The target is an HTH dtxR-type domain-containing protein from Bacillota, and the sequence used may be only one domain of it. Proteins of the DtxR family are typically metal-responsive regulators that bind DNA through a helix-turn-helix. Every structure and every outcome described here was computed, not measured, and any of the predicted effects on binding could be wrong.

Target sequence: MIDNESGEDYLEAILRLSARQQDVHSVEVARELNVSKPAVTKAMRILTAKGYVNIIDNHIHLTESGVAYAEQIFEKHKVLTAFLVRLGVDKATAEADACRMEHLISRETYEAIKKFNVQA

Starting binder, a 90-residue minibinder: SREELVDRYDRDVRAAIDSEPNIRAFAPSRMREILREAGLSEEEYDEVFNALSQRGSEALAAGDELMQELFFLAVEALDEDEQAWRRANQ

Modelled complex:
Amino acid sequence: MIDNESGEDYLEAILRLSARQQDVHSVEVARELNVSKPAVTKAMRILTAKGYVNIIDNHIHLTESGVAYAEQIFEKHKVLTAFLVRLGVDKATAEADACRMEHLISRETYEAIKKFNVQA
Amino acid sequence: SREELVDRYDRDVRAAIDSEPNIRAFAPSRMREILREAGLSEEEYDEVFNALSQRGSEALAAGDELMQELFFLAVEALDEDEQAWRRANQ
Repeated sequence: MIDNESGEDYLEAILRLSARQQDVHSVEVARELNVSKPAVTKAMRILTAKGYVNIIDNHIHLTESGVAYAEQIFEKHKVLTAFLVRLGVDKATAEADACRMEHLISRETYEAIKKFNVQA
Repeated sequence: SREELVDRYDRDVRAAIDSEPNIRAFAPSRMREILREAGLSEEEYDEVFNALSQRGSEALAAGDELMQELFFLAVEALDEDEQAWRRANQ
């Protein structure tokens, strides 16, 4: 998968779905991210090979390292969203833009944003 | 359930591995033939996808790279068939 989708978006989607429901399937991930079934299949193969997911009886399970990584990404998303909202961006727009930004910005920029968010 | 279609694909592809000069062309062609004969409903596309996904995961766990690829090619053929079905039923 060399298109614009990243393993981070998939892990975050799986974490979100897992919080809402007991069993998570590839079809539901495809729907959550609005991507094709072959794209999800390829992504799950890669994430399984990296040790972030297991698929058992067609149910996607995050491994311990998969949960840790997904939680890190989720926190990054929340920090970026809060920053954009503080700048006056509508929340729906801020969430969409945070998703785009979280894969692209350097650690230095992220840390500066995080520090800015806690300032009064 | 339409899992029998995936069983048929799995059997036919495994039987052809040693005799087909291009197994990677044979496999998706075989899946398309199976799907044409079956005439899936909207819900059945998801059921077949789930079954193919499980078989691909099993192949990965077994270290069977070829079968993992051949199940992925079946997923692609299934998706193409589903998109054509949706266009015809608009």

The site on the target combines helical residues, among them Ser26, Val27, Lys37, Pro38, Thr41, Lys42 and Arg45, with Ile55 on a strand and Asp57 and Asn58 in a loop. It is rich in positive charge, with greasy spots between the charges. The binder met it with two helices. On helix 3, Asp46 lay against the target's Val27 and formed a salt bridge with its Lys37, Phe49 covered Ser26, Val27 and Lys37, Asn50 touched Asn58, Gln54 hydrogen-bonded to the backbone of Asp57 and Asn58, Ser57 met Ile55, and Leu60 met Thr48. On helix 4, Gln68 rested on Arg45, Phe72 on Pro38, Thr41 and Lys42, and Val75, Glu76 and Asp79 all on Pro38, while Glu82 paired with Lys37. This was the first baseline.

Against the baseline, aspartate 46 to valine together with serine 53 to glycine likely lost on binding, and by a wide margin. Asp46 had contacted the target's Val27 and Lys37, whereas Ser53 had made only slight contact with Thr41. The model gave no reliable placement for the new binder, so there were no new contacts to read. Valine has no charge to offer Lys37, which may be part of the reason. The baseline was unchanged.

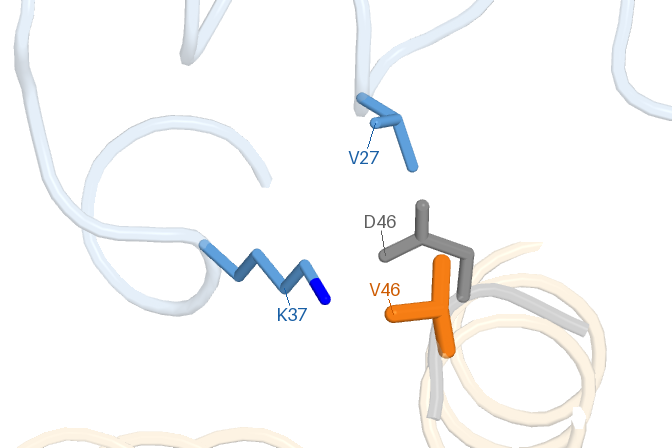
Aspartate 46 to valine, with the old side chain in gray, the new one in orange and the target's Val27 and Lys37 in blue; the variant is laid onto the earlier design's pose. In every panel, a dashed line is a polar contact in that particular model; the text follows the consensus of the predictions, so the two can differ.

Aspartate 46 to glutamate was then paired with phenylalanine 49 to histidine, and this binder was predicted to hold the target far more loosely. Again no trustworthy pose emerged. Glutamate keeps the negative charge, so charge alone does not account for the result. Histidine is smaller and more polar than phenylalanine, and so probably a poorer cover for the target's Val27. The starting design remained the baseline.

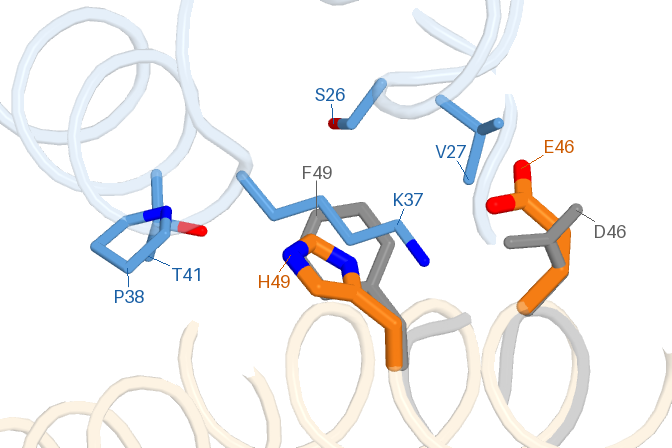
Phenylalanine 49 to histidine and aspartate 46 to glutamate, laid onto the earlier pose, with the target's Ser26, Val27, Lys37, Pro38 and Thr41.

With phenylalanine 49 to leucine and serine 57 to leucine, binding was predicted to deteriorate sharply versus the baseline. Phe49 had covered the target's Ser26, Val27 and Lys37, and Ser57 had touched Ile55; neither replacement could be placed with confidence. Leucine is greasy but has no aromatic ring, a plausible loss at position 49, though the pair cannot be separated. Neither mutation was kept.

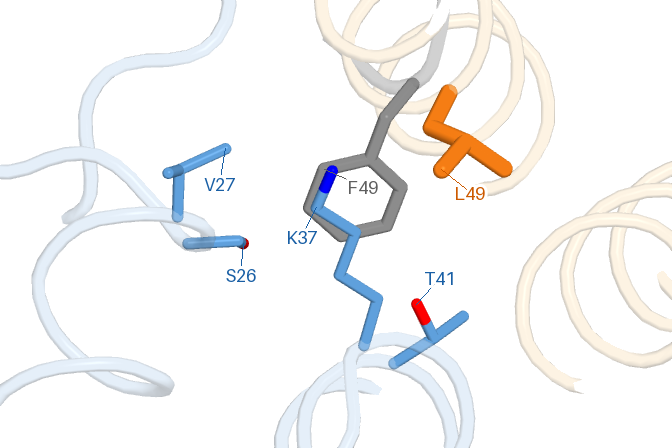
Phenylalanine 49 to leucine, laid onto the earlier pose, with the target's Ser26, Val27, Lys37 and Thr41.

Against the baseline, asparagine 50 to glutamine with glutamine 54 to asparagine likely tied on binding. The longer Gln50 gained hydrogen bonds to the backbone of the target's Ser26 and Val27, packed against Val27, and hydrogen-bonded to Asn58. The shorter Asn54 kept its bond to the backbone of Asn58 but lost the one to Asp57. Gains at one position may have offset the loss at the other. With no predicted advantage, the design was not carried forward.

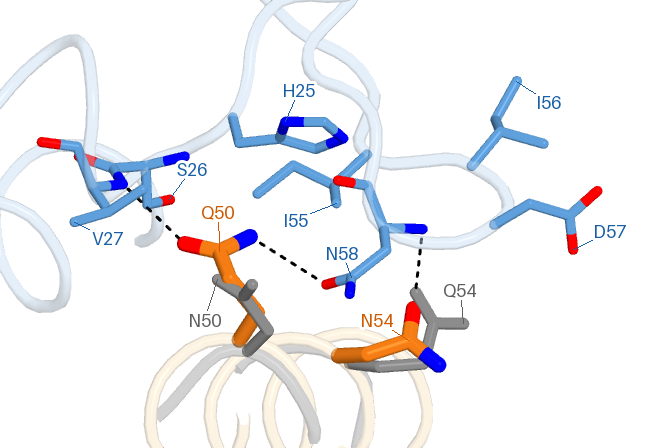
Asparagine 50 to glutamine and glutamine 54 to asparagine, with the target's His25, Ser26, Val27, Ile55, Ile56, Asp57 and Asn58.

Glutamine 68 to asparagine and aspartate 79 to threonine came next, and the binder was predicted to grip the target much more loosely. Gln68 had rested on the target's Arg45 and Asp79 on Pro38, and no dependable pose replaced those contacts. Threonine removes a negative charge close to a lysine-rich surface, which may have hurt. The baseline stood.

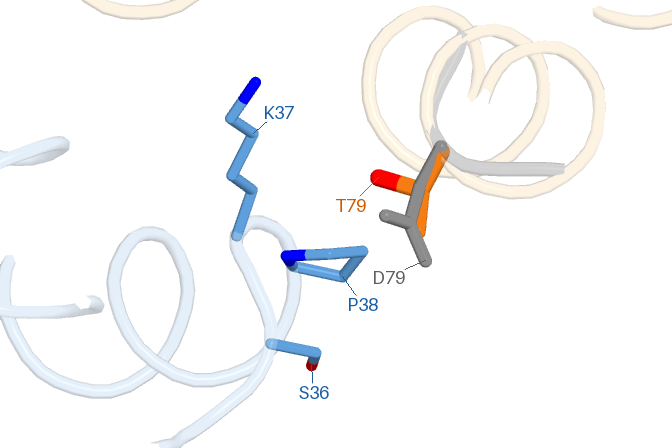
Aspartate 79 to threonine, laid onto the earlier pose, with the target's Ser36, Lys37 and Pro38.

With phenylalanine 49 to methionine and leucine 60 to phenylalanine, binding was expected to fall far below the baseline. Before the change, Phe49 covered the target's Ser26, Val27 and Lys37, and Leu60 touched Thr48. Afterward the complex could not be modelled convincingly. Methionine is hydrophobic but not aromatic, so the missing ring is again a reasonable suspect, although the larger residue at 60 may share the blame. Both positions reverted.

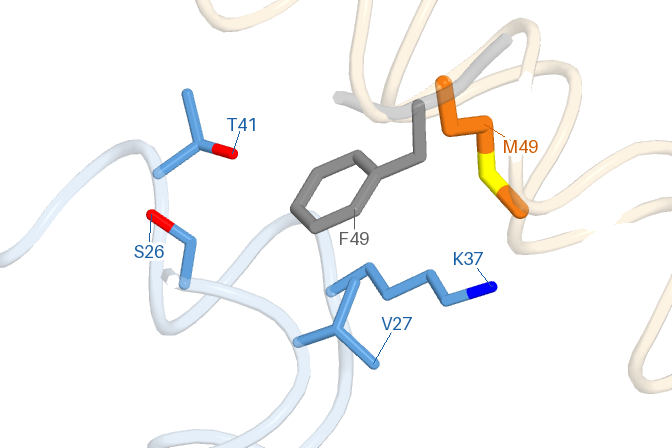
Phenylalanine 49 to methionine, laid onto the earlier pose, with the target's Ser26, Val27, Lys37 and Thr41.

Against the baseline, valine 75 to serine with glutamate 76 to tyrosine likely lost on binding, again heavily. Both original residues had packed on the target's Pro38, and the model offered no confident arrangement for their replacements. Serine is smaller and more polar than valine, so it probably covers a proline less well, while tyrosine gives up glutamate's charge. The two effects cannot be told apart, and the starting design stayed in place.

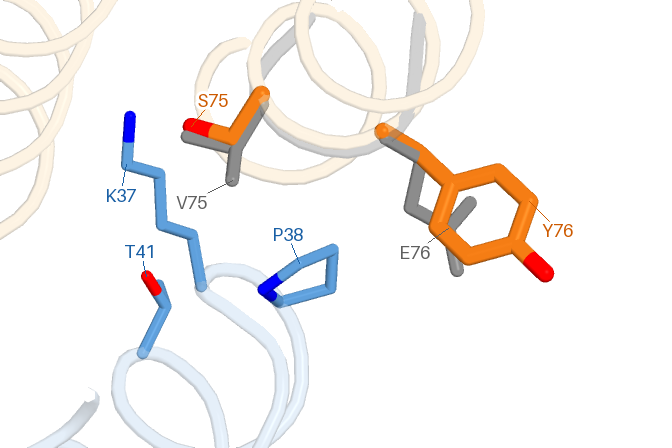
Glutamate 76 to tyrosine and valine 75 to serine, laid onto the earlier pose, with the target's Lys37, Pro38 and Thr41.

Aspartate 46 to asparagine and asparagine 50 to methionine were tried together, and the resulting binder was predicted to hold the target far more loosely. Asp46 had paired with the target's Lys37, and Asn50 had touched Asn58. No reliable pose was found. Asparagine is close to aspartate in size but neutral, so the lost salt bridge may have mattered; the part played by methionine is unclear. Nothing was carried forward.

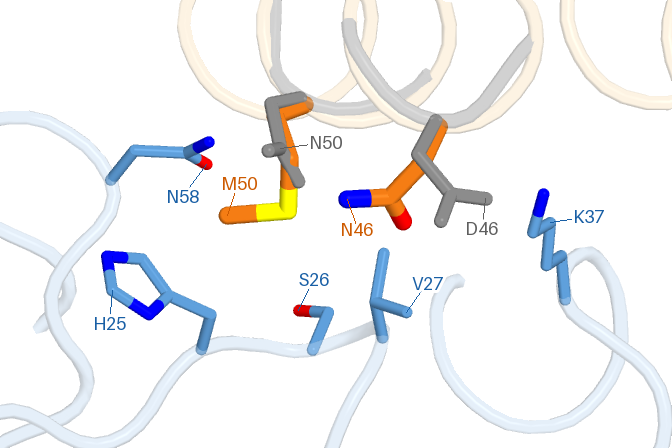
Asparagine 50 to methionine and aspartate 46 to asparagine, laid onto the earlier pose, with the target's His25, Ser26, Val27, Lys37 and Asn58.

With aspartate 46 to glutamate and glutamate 76 to threonine, binding was predicted to deteriorate versus the baseline, clearly but less drastically than in the failures before it. Here there was a pose to read, and it differed from the old one. Glu46 formed a salt bridge with the target's Arg45 instead of Lys37 and no longer touched Val27, while Thr76 had no lasting contact where Glu76 had met Pro38. The extra length of glutamate may have favored the new pairing. The baseline did not move.

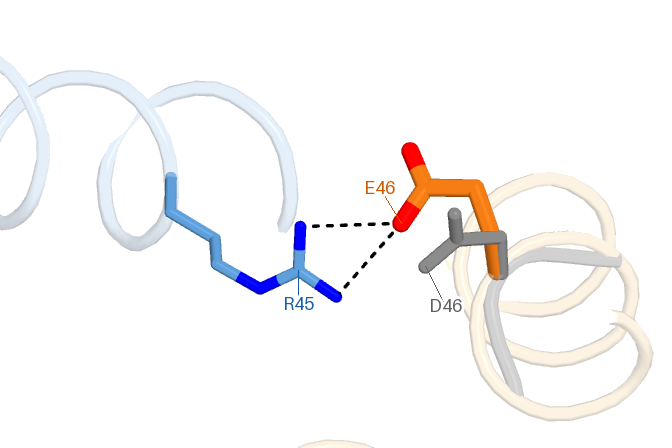
Aspartate 46 to glutamate, with the old binder laid onto the new pose and the target's Arg45 shown.

Against the baseline, phenylalanine 49 to leucine with glutamate 76 to tyrosine likely lost on binding by a wide margin. Phe49's cover over the target's Ser26, Val27 and Lys37 and Glu76's contact with Pro38 were both put at risk, and no credible pose came back. Both changes had already appeared in failed pairs. The absent ring and the absent charge are each plausible causes. The starting design was retained.

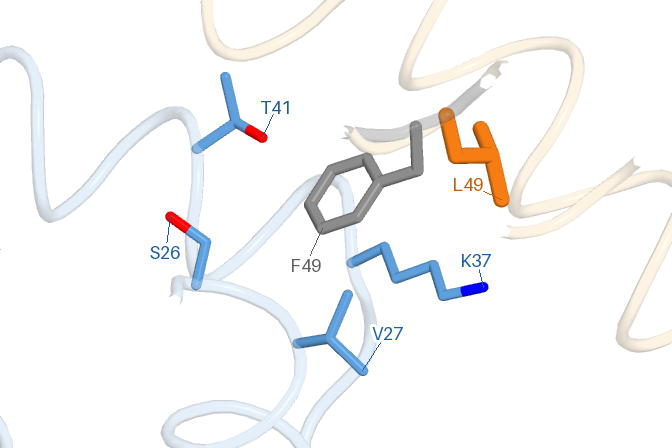
Phenylalanine 49 to leucine, laid onto the earlier pose, with the target's Ser26, Val27, Lys37 and Thr41.

Aspartate 46 to threonine and phenylalanine 49 to lysine followed, a binder predicted to hold the target far more loosely. No confident placement was found. The pair removed a negative charge and added a positive one beside the target's Lys37, so charge repulsion is a likely contributor, along with the loss of the aromatic ring. The baseline was untouched.

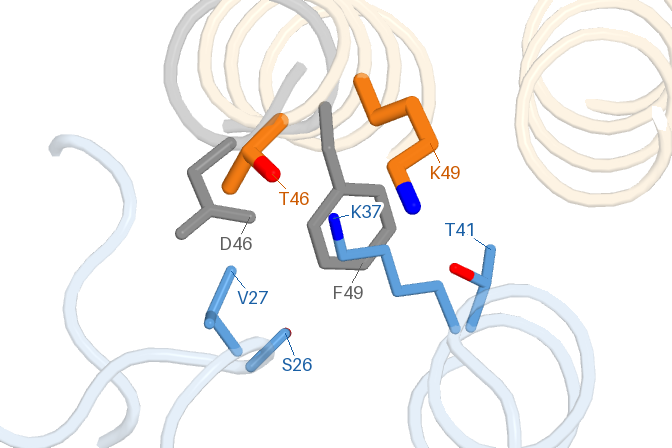
Phenylalanine 49 to lysine and aspartate 46 to threonine, laid onto the earlier pose, with the target's Ser26, Val27, Lys37 and Thr41.

With aspartate 46 to glutamate and glutamine 68 to phenylalanine, binding was predicted to drop steeply versus the baseline. Asp46 had contacted the target's Val27 and Lys37, and Gln68 had rested on Arg45. Without a dependable pose, the contacts do not say which change did the damage, though glutamate had now been part of three losing pairs. Neither mutation was adopted.

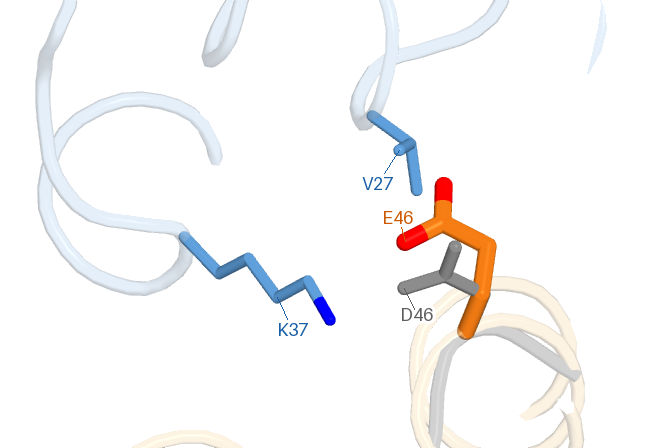
Aspartate 46 to glutamate, laid onto the earlier pose, with the target's Val27 and Lys37.

Against the baseline, asparagine 50 to aspartate with aspartate 79 to glycine likely lost on binding, and badly. Asn50 had touched the target's Asn58 and Asp79 had packed on Pro38; the new complex had no reliable pose. Glycine has no side chain with which to keep the contact at 79, and it also removes a negative charge near Lys37, which may explain some of the loss. The effect of the new charge at 50 cannot be isolated. The baseline carried on.

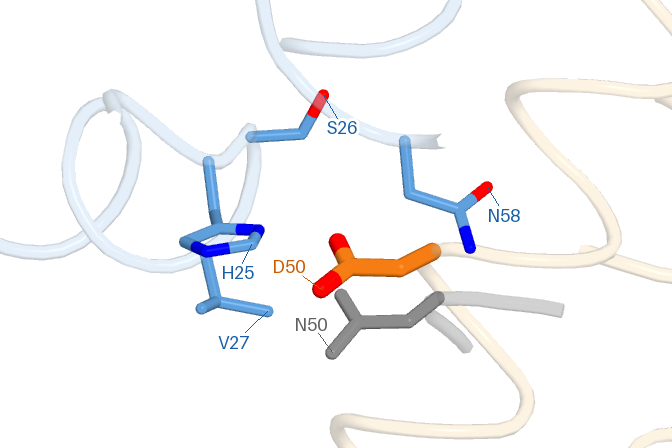
Asparagine 50 to aspartate, with the target's His25, Ser26, Val27 and Asn58.

Serine 57 to tryptophan and valine 75 to methionine were combined, and this binder was predicted to hold the target just as well as the baseline. Trp57 spread over the target's Met44, Arg45 and Ile55, where Ser57 had reached only Ile55. Met75 moved from Pro38 to Thr41. Elsewhere, Ser53 gained a hydrogen bond to Asn58, Gln68 one to Arg45, and Glu76 a salt bridge with Lys42, but Phe72 lost its contacts with Pro38 and Lys42. The new contacts were probably paid for by those losses. The design was not carried forward.

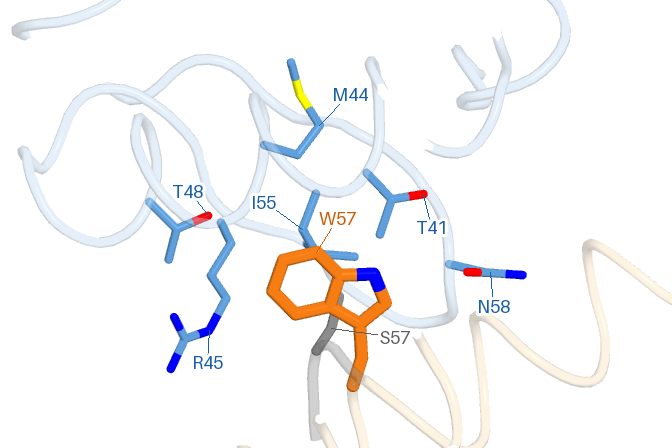
Serine 57 to tryptophan, with the target's Thr41, Met44, Arg45, Thr48, Ile55 and Asn58.

With serine 53 to threonine and glutamine 68 to tyrosine, binding was predicted to improve over the baseline. Thr53 packed on the target's Ser26, Thr41 and Met44 and hydrogen-bonded to Thr41, where serine had made only slight contact. Tyr68 stayed on Arg45. Phe49 also reached Val40, Asn50 reached Val27, and Glu65 formed a salt bridge with Arg45. Threonine's extra methyl group may have helped it pack, but the two mutations were not tested apart. Both were kept, and this design became the baseline.

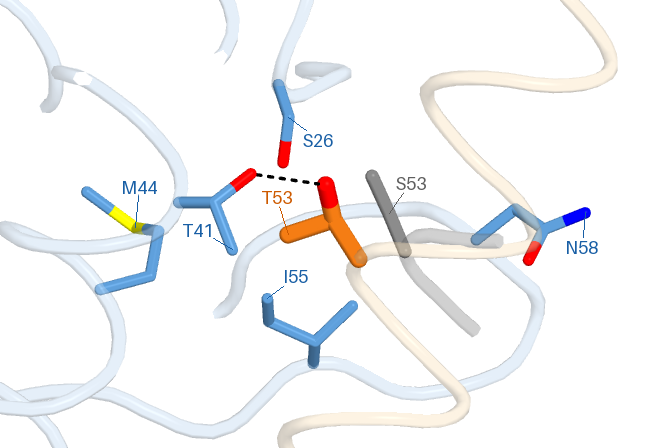
Serine 53 to threonine, with the target's Ser26, Thr41, Met44, Ile55 and Asn58.

Against this new baseline, asparagine 50 to phenylalanine with glycine 56 to isoleucine likely won on binding. Asn50 had packed on the target's His25, Val27 and Asn58 and hydrogen-bonded to the backbone of Ser26 and Val27. Phe50 gave up those bonds and the Val27 contact, but packed on His25 and Asn58, with its own backbone hydrogen-bonded to Asn58. Ile56 only grazed Thr41. Thr53 exchanged its contacts with Ser26 and Thr41 for a hydrogen bond to Asn58, Gln54 gained a backbone hydrogen bond to Asn58, and Val75 reached Lys37. The larger aromatic surface at 50 may have outweighed the lost polar bonds. Both mutations joined the earlier two in the baseline.

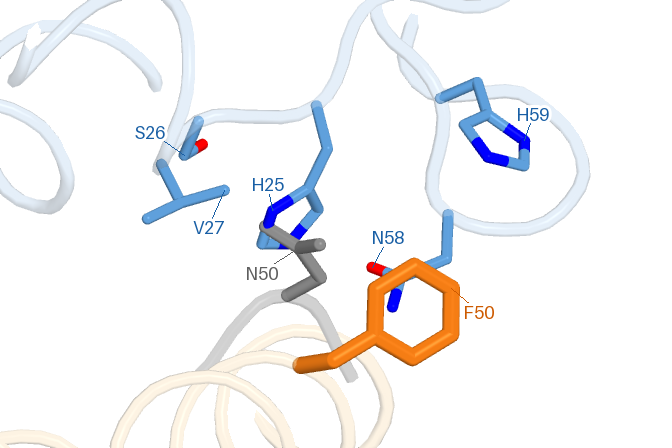
Asparagine 50 to phenylalanine, with the target's His25, Ser26, Val27, Asn58 and His59.

Phenylalanine 49 to leucine and phenylalanine 50 to aspartate were then tested together, and the binder was predicted to hold the target far more loosely. Phe49 by now covered the target's His25, Ser26, Val27, Lys37 and Val40, and Phe50 sat on His25 and Asn58. No reliable pose survived. Losing two neighboring aromatic rings at once probably stripped away much of the hydrophobic cover. The baseline kept both phenylalanines.

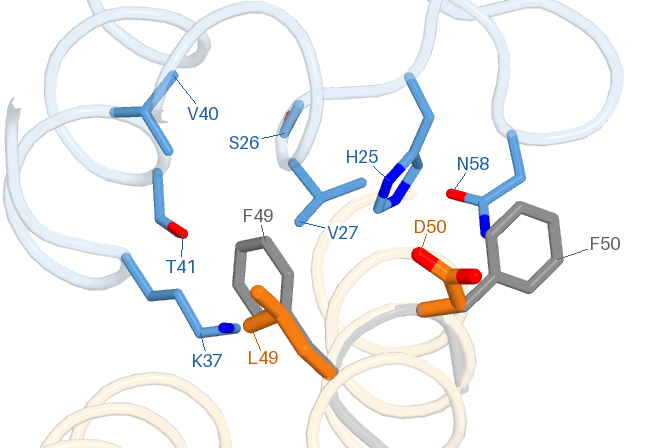
Phenylalanine 49 to leucine and phenylalanine 50 to aspartate, laid onto the earlier pose, with the target's His25, Ser26, Val27, Lys37, Val40, Thr41 and Asn58.

With glutamate 65 to glutamine and valine 75 to tryptophan, binding was predicted to deteriorate severely versus the baseline. Glu65 had paired with the target's Arg45, and Val75 had packed on Lys37 and Pro38. The model found no confident pose. Glutamine cannot form that salt bridge, and tryptophan may be too bulky for the space valine filled, but the pair leaves the cause open. The baseline held.

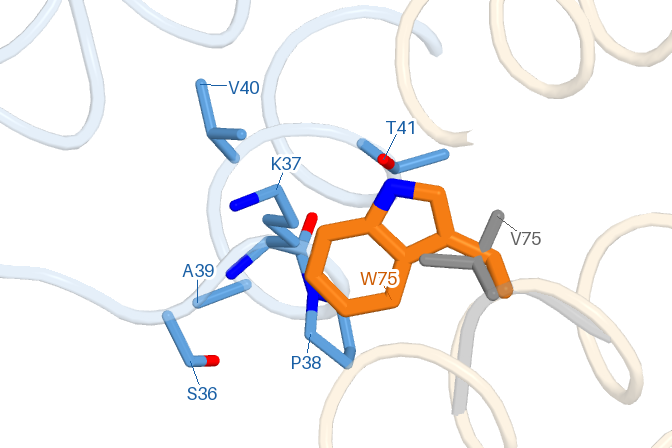
Valine 75 to tryptophan, laid onto the earlier pose, with the target's Ser36, Lys37, Pro38, Ala39, Val40 and Thr41.

The best design of the run was therefore the one carrying threonine 53, tyrosine 68, phenylalanine 50 and isoleucine 56. It was predicted to bind far better than the starting design, with a confidently modelled interface.

Final binder: SREELVDRYDRDVRAAIDSEPNIRAFAPSRMREILREAGLSEEEYDEVFFALTQRISEALAAGDELMYELFFLAVEALDEDEQAWRRANQ

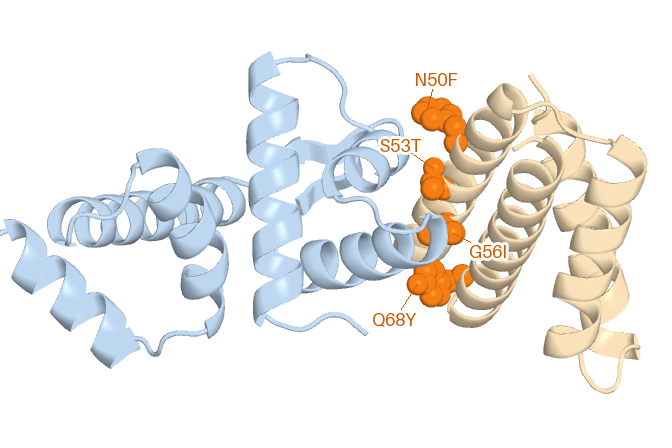
The whole final complex, with the target in pale blue, the binder in pale orange and the side chains that differ from the start as orange spheres.

The predictions favor a binder that places aromatic rings on the target's greasy patches and acids beside its lysines and arginines. Position 49 looks like the anchor: phenylalanine covers His25, Ser26, Val27, Lys37 and Val40, and every design with histidine, leucine, methionine or lysine there fell far behind, though always alongside a second mutation. Position 50 is more forgiving. Glutamine was tolerated in a tie and phenylalanine appeared in a winning pair, while aspartate and methionine appeared only in losing ones.

Position 46 seems to want aspartate itself, which in the final model pairs with both Arg31 and Lys37. Neutral replacements lost, and so did glutamate, so the right charge at the wrong length may not be enough. Acids also look worth keeping at 65, facing Arg45, and at 76 and 79, near Pro38 and the lysines, although none of these was tested alone.

Threonine at 53 and tyrosine at 68, the latter resting on Arg45, were favored as a pair, so neither can claim the gain. At 75, the modest valine on Lys37 and Pro38 is the safest choice; methionine tied, while serine and tryptophan were in designs that failed. Position 57 can take a tryptophan without predicted harm, but also without predicted benefit. Above all, the predictions advise against removing the ring at 49 or the aspartate at 46, and against adding positive charge next to Lys37.